Minibinder design against a hemerythrin-like domain protein

The target was a hemerythrin-like domain-containing protein from Pseudomonadota.

Target sequence: MAMNKSHAPAAQKGVLGMLIDDHREAQRLFKEFKSAKDPARQEEIVRHACTALTAHTKIEEEHFYPFLRDADADAFGSLLDEATVEHASAKDLIAQLEAMKPADDLYEAHFTVLGEYTNHHIKEEEDELFPKVIDKAIDLRGLEKPMEDTRREAMSAKASA

Starting binder sequence: SLTRLEEKLLQRKVIQKMMEFLKKGEAEEFEKAYEEAAKEYGKERLKRVEKIFKELMKVLKEKLKKAQ

Backbone model:
């Protein structure tokens, strides 16, 4: 079941809402790519998605996941290990796509595979990880600013490159 | 039996193999990579890989139409 950020308690709403917003933006871009016929538009969509997903995985790996593991490694450790493997798969495809152009024969194929990895990762987080964070009453409010700052810097750094 | 993590690593390995064959233009080996893995490990364990396989076939079919 897809998570609605308006249902999260106050202690988790800010952080989980930020992550869910990222998830919905990524899903929108994958959907838009499927109907895009113009190579310039395809490249714009792919580069936007790669930038957004890079920033998203960075805030999770630098702030969110370590916080959860420190809070309760027994409760979260396995899910976080699985998520890290999913991140590695996505990062590999992102790196390949950033070195490619729409004219490359497998450009669409690579983005399609990235979309499947990303959607699966989103589903596991929203169906398993986020509900457990709420059920365990993990207070995420202290992470809001650090995660926002890191996300902004990562989005800015990719735009400058 | 495989853990969830081991299944994800297996799935990634099969997907990478499929992508390598497509990159080399080896369509028959691409299909074989999925089919042999499904036979060895079971279709249920490779349900995610099957979905990707089907999406990649659609992508290839569309590119062939445009090339004509």
């Amino acid at each position: 079941m897809a998570m609605n950020k308006s249902h999260a308690p106050a202690a988790q709403k800010g952080v989980l809402g930020m992550l869910i917003d990222d998830h919905r933006e990524a899903q929108r871009l994958f959907k838009e790519f499927k109907s895009a016929k113009d190579p310039a538009r395809q490249e714009e969509i792919v580069r936007h998605a790669c930038t957004a997903l890079t920033a998203h995985t960075k805030i999770e790996e630098e702030h969110f996941y370590p916080f959860l593991r420190d809070a309760d490694a027994d409760a979260f450790g396995s899910l976080l290990d699985e998520a890290t493997v999913e991140h590695a798969s996505a990062k590999d495809l992102i790196a390949q796509l950033e070195a490619m152009k729409p004219a490359d024969d497998l450009y669409e194929a690579h983005f399609t595979v990235l979309g499947e990895y990303t959607n699966h990762h989103i589903k596991e987080e929203e169906d398993e990880l986020f509900p457990k964070v709420i059920d365990k009453a993990i207070d995420l409010r202290g992470l809001e600013k650090p995660m926002e700052d890191t996300r902004r810097e990562a989005m800015s750094a990719k735009a400058s490159a | 039996s495989l853990t969830r993590l081991e299944e994800k690593l297996l799935q990634r390995k099969v997907i990478q193999k499929m992508m390598e064959f497509l990159k080399k233009g080896e369509a028959e080996e691409f299909e074989k990579a999925y089919e042999e893995a499904a036979k060895e490990y079971g279709k249920e364990r490779l349900k995610r890989v099957e979905k990707i396989f089907k999406e990649l076939m659609k992508v290839l079919k569309e590119k062939l139409k445009k090339a004509q």

All structures and binding changes described here were computed, not measured in the lab.

Round 1. The binder mutations I15L, I52E and V59R together came out far behind the starting design in the prediction. Originally, I15 lay against target Y117, I52 against target V113 and E116, and V59 against target E108 and A109. The variant could not be placed reliably, so its contacts are unknown. Putting charges at two nonpolar contact positions may have been costly, but no single mutation could be blamed.

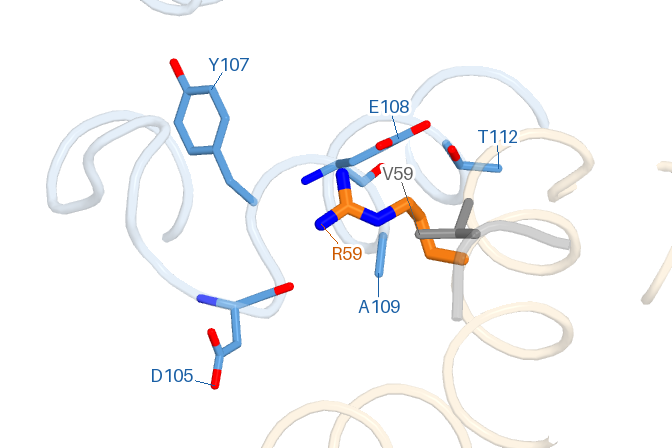
V59R near target E108, A109 and T112, with the variant laid onto the earlier pose; close-ups show the old side chain in gray, the new one in orange and target residues in blue. In every panel, a dashed line is a polar contact in that particular model; only those that persist from model to model count as bonds in the text.

Round 2. With I52H, L56W and K63H in the starting design, the modelled interface deteriorated sharply. Binder position 52 left target V113 and E116 for H120. W56 kept the leucine's contacts with target A109 and V113 and added a backbone hydrogen bond to E116, while H63 lost the lysine's hydrogen bond to the target D105 backbone. Binder M19 and L22 also lost nonpolar contacts, suggesting that the new rings disturbed the fit across both contacting helices.

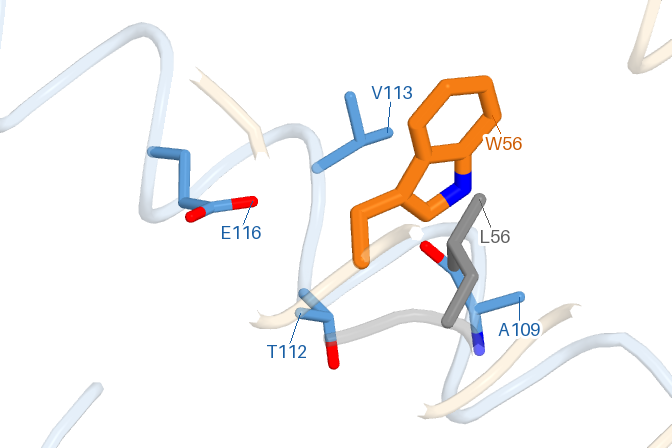
L56W with target A109, T112, V113 and E116.

Round 3. M19L, R48L and E55K increased predicted affinity over the start, and this variant became the best design so far. L19 kept target H110 and V113 but not A109. L48 gave up the arginine's salt bridge to target E86 and lay against E116 as well as Y117 and H120. K55 stayed on target T112 and formed a salt bridge with E116, despite sitting near the positive target K34. Binder R12 also gained a salt bridge to target D92. A leucine beside aromatic rings and a positive charge beside a glutamate are both plausible gains, though neither was tested alone.

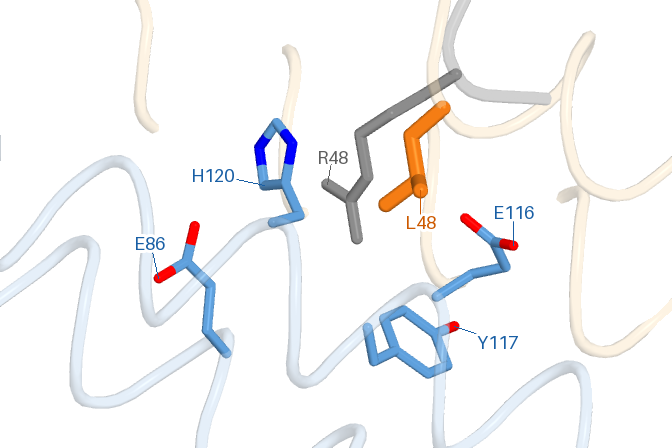
R48L with target E86, E116, Y117 and H120.

Round 4. V59I was favored by the calculation and was carried forward with M19L, R48L and E55K in the best design so far. The valine had only grazed target A109, whereas the isoleucine reached target E108, A109 and T112. Its extra carbon probably filled a gap against the target helix, outweighing the loss of a salt bridge between binder K63 and target D105.

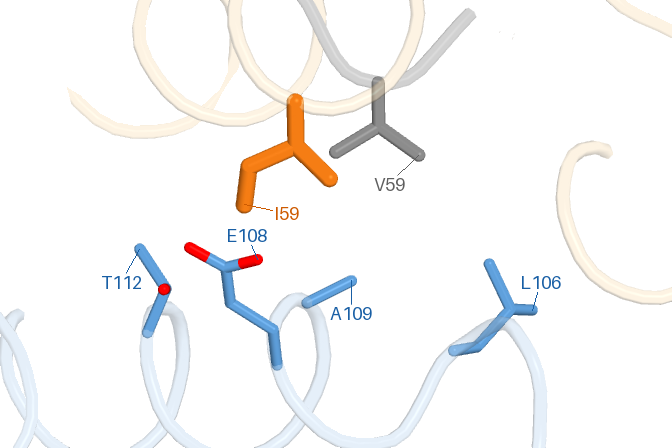
V59I with target L106, E108, A109 and T112.

Round 5. I15V, K23E and E62R left predicted affinity about the same and were not kept. V15 still touched target Y117. E23 traded the lysine's hydrogen bond to target Q96 for one to H110. R62 formed a new salt bridge with target E108, while binder K63 lost its hydrogen bond to the target D105 backbone. These changes either offset one another or mattered little.

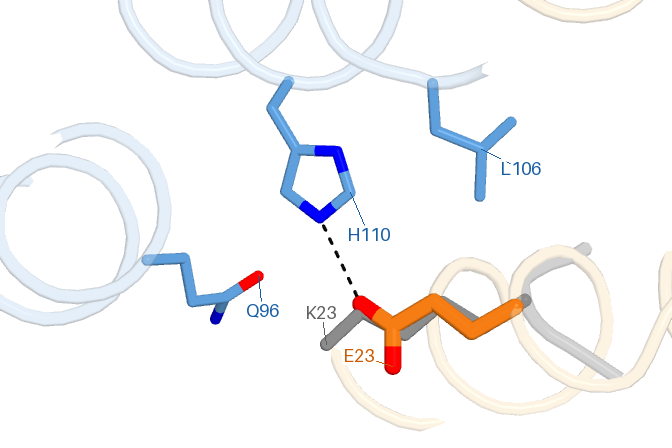
K23E with target Q96, L106 and H110.

Round 6. L5I, Q11R and A38V came out level with the best design so far in the prediction and were set aside. I5 kept target D81 and E82 but lost V85, and binder R12 slipped off target A88. Binder positions 11 and 38 had no lasting contact with the target before or after, which may explain the small effect.

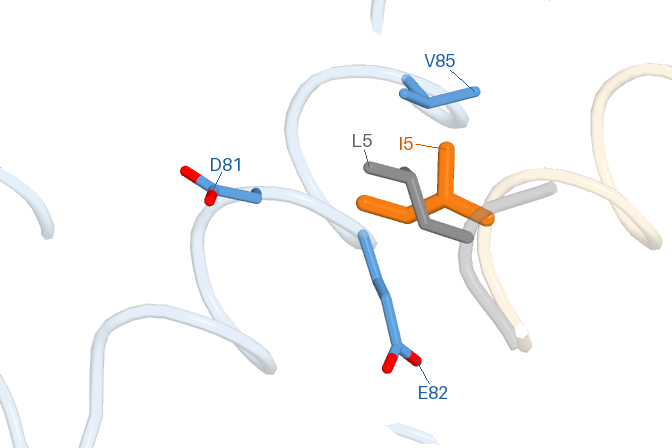
L5I with target D81, E82 and V85.

Round 7. After L5F, I15V and K63R, the modelled interface was no better or worse, and none was retained. Each new side chain did the old one's job: F5 covered target D81, E82 and V85, V15 met target Y117, and R63 hydrogen-bonded to the target D105 backbone. The extra bulk at binder position 5 found no new partner.

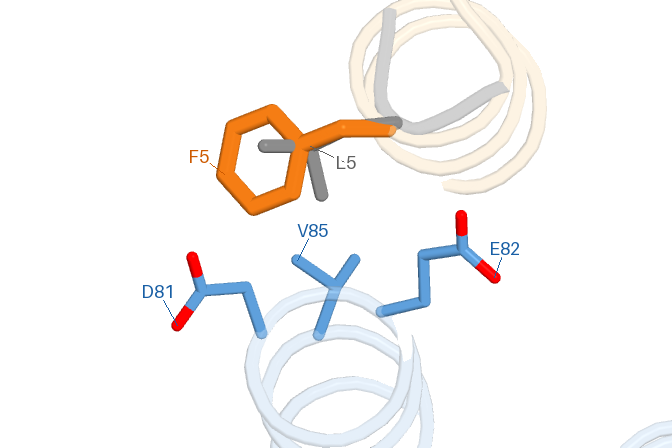
L5F with target D81, E82 and V85.

Round 8. I15L alone decreased predicted affinity and was dropped. The leucine kept target Y117 and added V113, but binder L19 lost target H110, and binder K23 lost its hydrogen bond to target Q96. Since valine had been tolerated here, position 15 may suit a side chain that branches next to the backbone. Leucine branches farther out and may have nudged the helix.

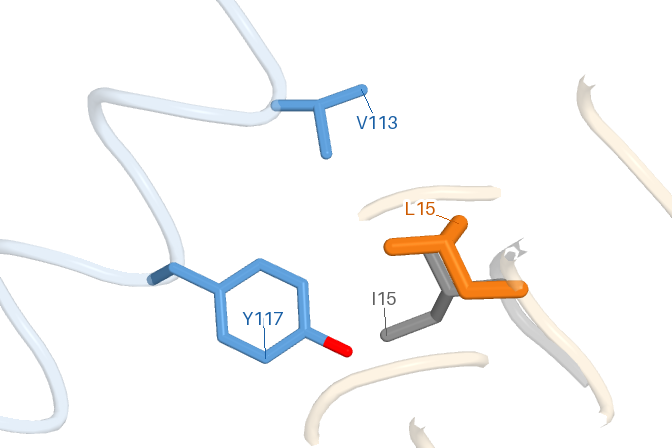
I15L with target V113 and Y117.

Round 9. K23E on its own was neutral in the calculation and was not adopted. Like the lysine, the glutamate rested against target L106 and H110, with its hydrogen bond going to H110 instead of Q96. Neither the sign of this charge nor the bond to target Q96 therefore seemed important.

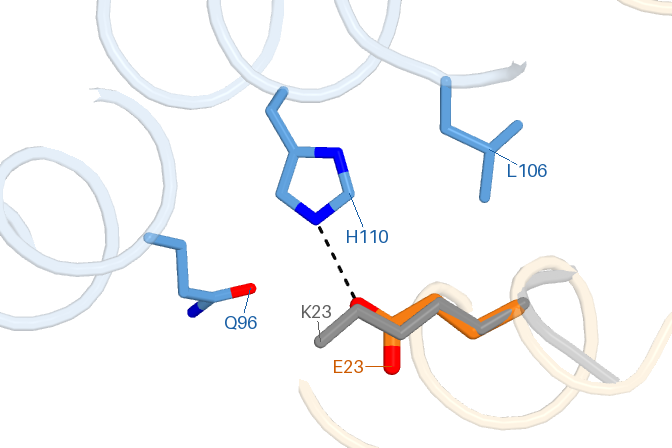
K23E beside target Q96, L106 and H110.

Round 10. R4Y, K8R and L22F came out behind the best design so far in the prediction. Binder R4 had formed salt bridges with target E82 and E128, and binder K8 with target E86 and E124. These gave way to hydrogen bonds from Y4 to target E86 and from R8 to target H120, and binder L5 and L9 lost contacts. F22 reached target A109 as well as L106. A looser fit at the acidic patch is a possible cause, though the mutations were not separated.

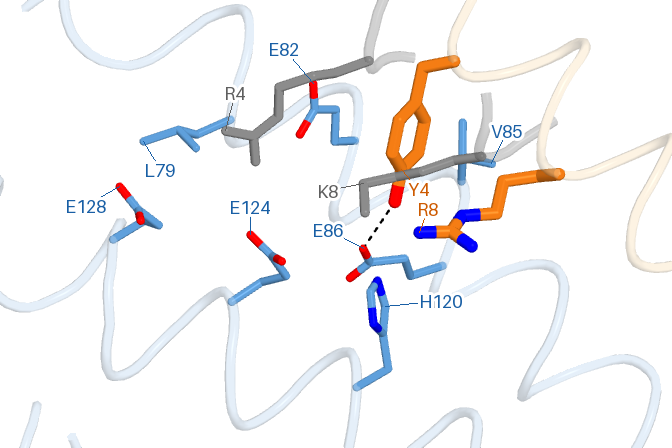
K8R and R4Y with target E82, V85, E86, H120, E124 and E128.

Round 11. L5N, L9I and L19Q brought a large decrease in predicted affinity and were discarded. I9 preserved the contact with target V85. N5, however, only brushed the leucine's partners, target D81, E82 and V85, and Q19 made only faint contact with target L93, Q96 and H110. Polar amides probably substituted poorly for leucine at one or both positions.

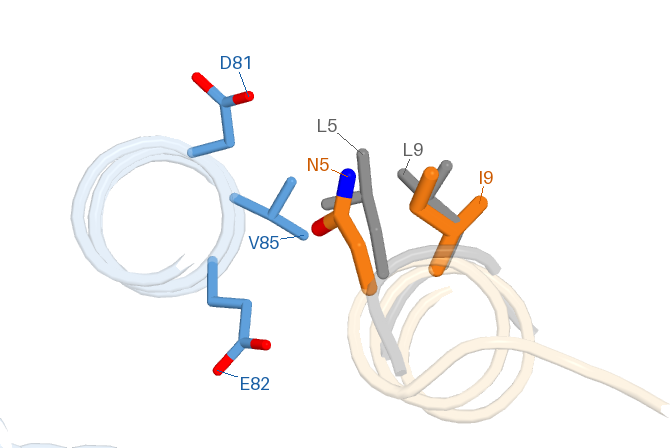
L5N and L9I with target D81, E82 and V85.

Round 12. R12S, I15L and K23R were strongly disfavored by the calculation and were not kept. Binder R12 had stretched across target A88 and S89 to a salt bridge with D92, whereas the short serine had no stable partner. The binder shifted, L15 met target V113 instead of Y117, and R23 only skimmed target L106. Losing the arginine at position 12 plausibly contributed, but I15L had already been unfavorable alone.

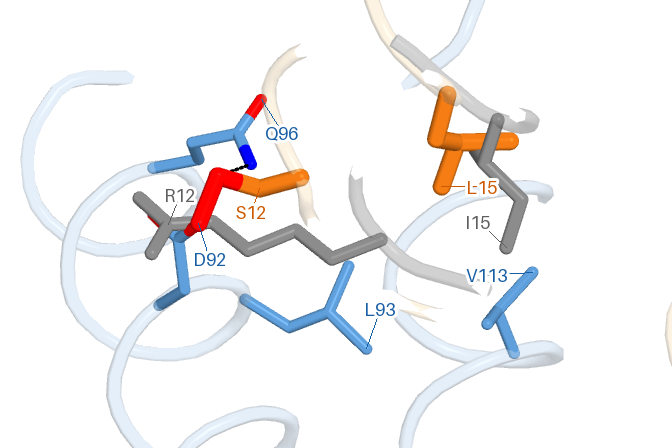
R12S and I15L with target D92, L93, Q96 and V113, the old binder laid onto the new pose.

Round 13. With E62R alone, predicted affinity held steady and the best design so far stood. The glutamate had made no lasting target contact, and the arginine formed a salt bridge with target E108. An ion pair at the edge of an interface competes with water, which may be why this one added so little.

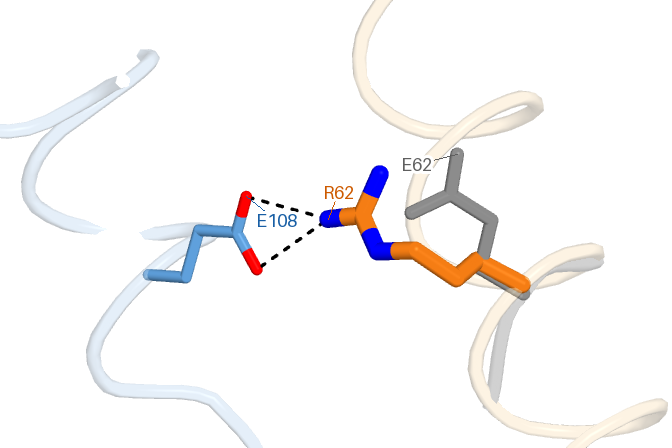
E62R with target E108.

Round 14. I52N made the modelled interface deteriorate greatly and was rejected. The isoleucine had sat against target V113 and E116, while the asparagine hardly reached E116. Farther away, binder K23 lost target Q96, L106 and H110, and a new backbone hydrogen bond between binder Q11 and target Y117 did not compensate. Position 52 appeared to be a hydrophobic anchor, consistent with the earlier variants carrying glutamate or histidine there.

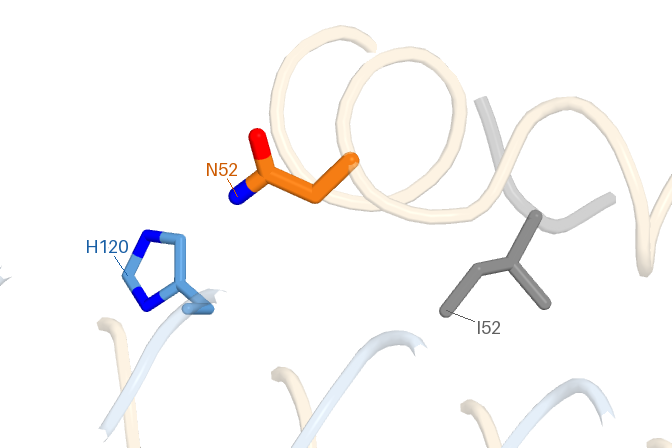
I52N with target H120, the old binder laid onto the new pose.

Round 15. R4V, K51E and K55R were expected to hurt binding severely and were dropped. V4 still touched target E82 but could not make the arginine's salt bridges to E82 and E128. E51 lost the lysine's salt bridge to target E116, while R55 kept the one from its position. Removing positive charges that faced target glutamates was the likeliest cause, with each mutation's share unknown.

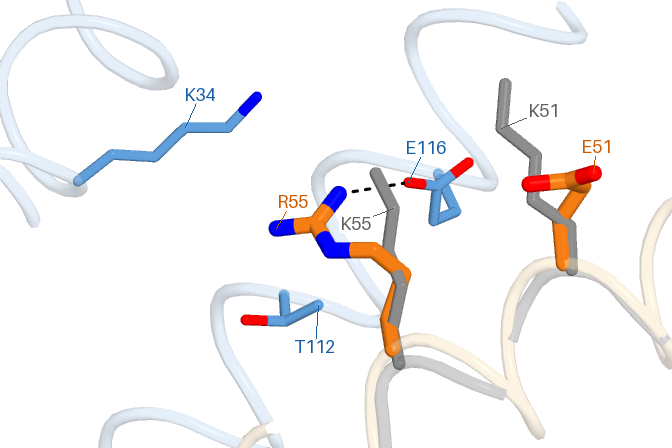
K55R and K51E with target K34, T112 and E116.

Round 16. For L5A, K8N and K23T, the prediction was about even with the best design so far, which was retained. A5 touched only target D81, and T23 only target L106. N8 replaced the lysine's salt bridges with hydrogen bonds to target E82 and E86, and also met V85. Those contacts may have offset the losses, or these positions may simply accept smaller residues.

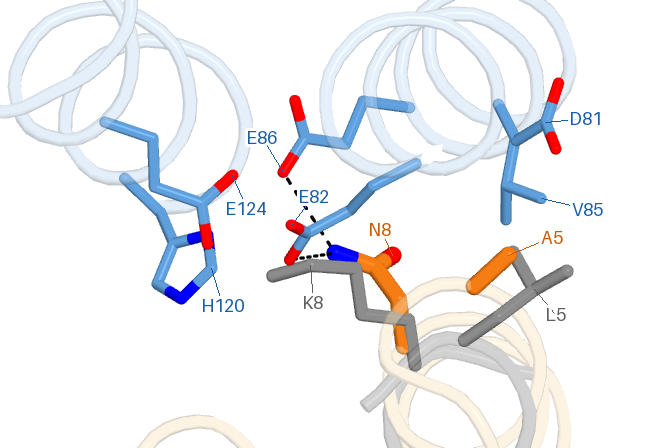
K8N and L5A with target D81, E82, V85, E86, H120 and E124.

Round 17. R4F, L5P and K23Y fell far behind in the prediction and were discarded. F4 leaned on target E82 without the arginine's salt bridges, P5 lost the leucine's contacts with target D81, E82 and V85, and Y23 kept only target L106. The missing charge may have mattered, and proline may also have distorted the start of the binder's first helix.

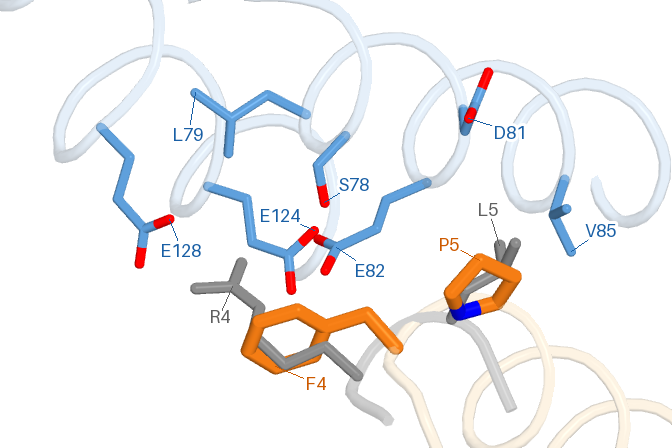
R4F and L5P with target D81, E82, V85, E124 and E128.

Round 18. K51R made no appreciable difference to predicted affinity and was not carried forward. The arginine kept the salt bridge to target E116, though it no longer lay closely against that residue as the lysine had. The positive charge seemed to count for more than the side chain's shape.

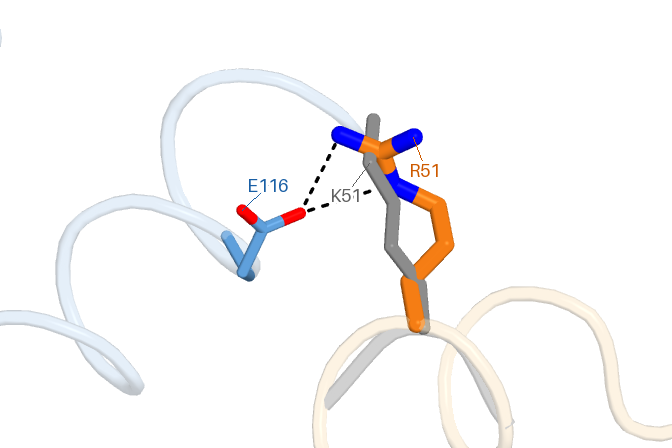
K51R with target E116.

Round 19. L5E was disfavored by the calculation and was left out. The glutamate still touched target V85, but it lost the leucine's close fit against target D81 and E82 and put a negative charge near D81. Repulsion is a reasonable explanation, since variants with nonpolar isoleucine, phenylalanine or alanine here had been tolerated.

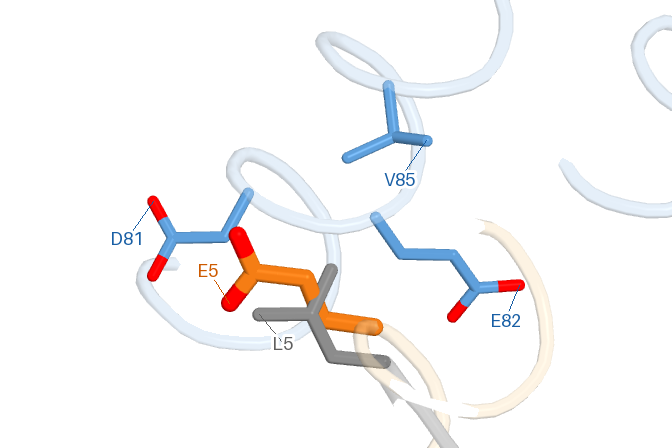
L5E with target D81, E82 and V85.

The best design overall came from round 4 and carried M19L, R48L, E55K and V59I. It came out far ahead of the start in the prediction, and its interface was modelled with confidence.

Final binder sequence: SLTRLEEKLLQRKVIQKMLEFLKKGEAEEFEKAYEEAAKEYGKERLKLVEKIFKKLMKILKEKLKKAQ

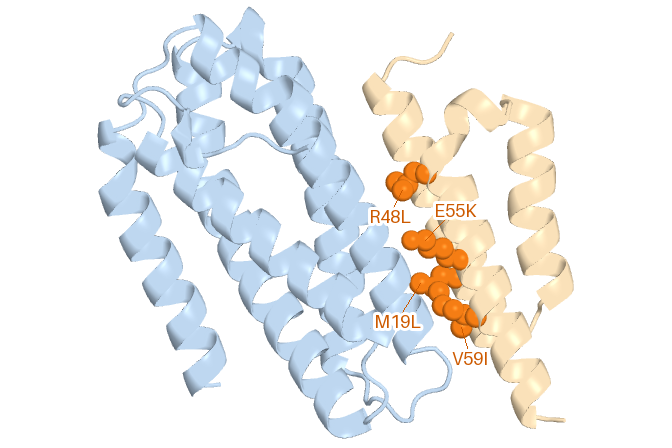
The final complex, with the target in pale blue, the binder in pale orange and side chains that differ from the start as orange spheres.

Against this target, the predictions favor a binder whose first and third helices present aliphatic side chains to the target surface from L106 to H120. Single mutations give the clearest support for isoleucine at three binder positions: 52 against target V113 and E116, 59 against target E108, A109 and T112, and 15 against target Y117, where valine was also tolerated in combinations. Binder L19, L22, L48 and L56 complete this face, though they were only changed alongside other residues.

Around that face, the predictions favor positive binder residues opposite target acids: R4 at target E82 and E128, R12 at target D92, and K51 and K55 at target E116. This evidence comes mostly from combined mutations, and an extra salt bridge from binder position 62 brought no predicted gain. Binder position 5 accepted nonpolar residues of several sizes, position 8 asparagine, position 23 glutamate or threonine, and position 51 arginine.

The binder changes most clearly disfavored are a polar residue at 52, leucine at 15 and a negative charge at 5. With less certainty, the predictions also argue against removing the positive charges at 4, 12 and 51, and against asparagine or proline at 5, glutamine at 19 and tryptophan at 56.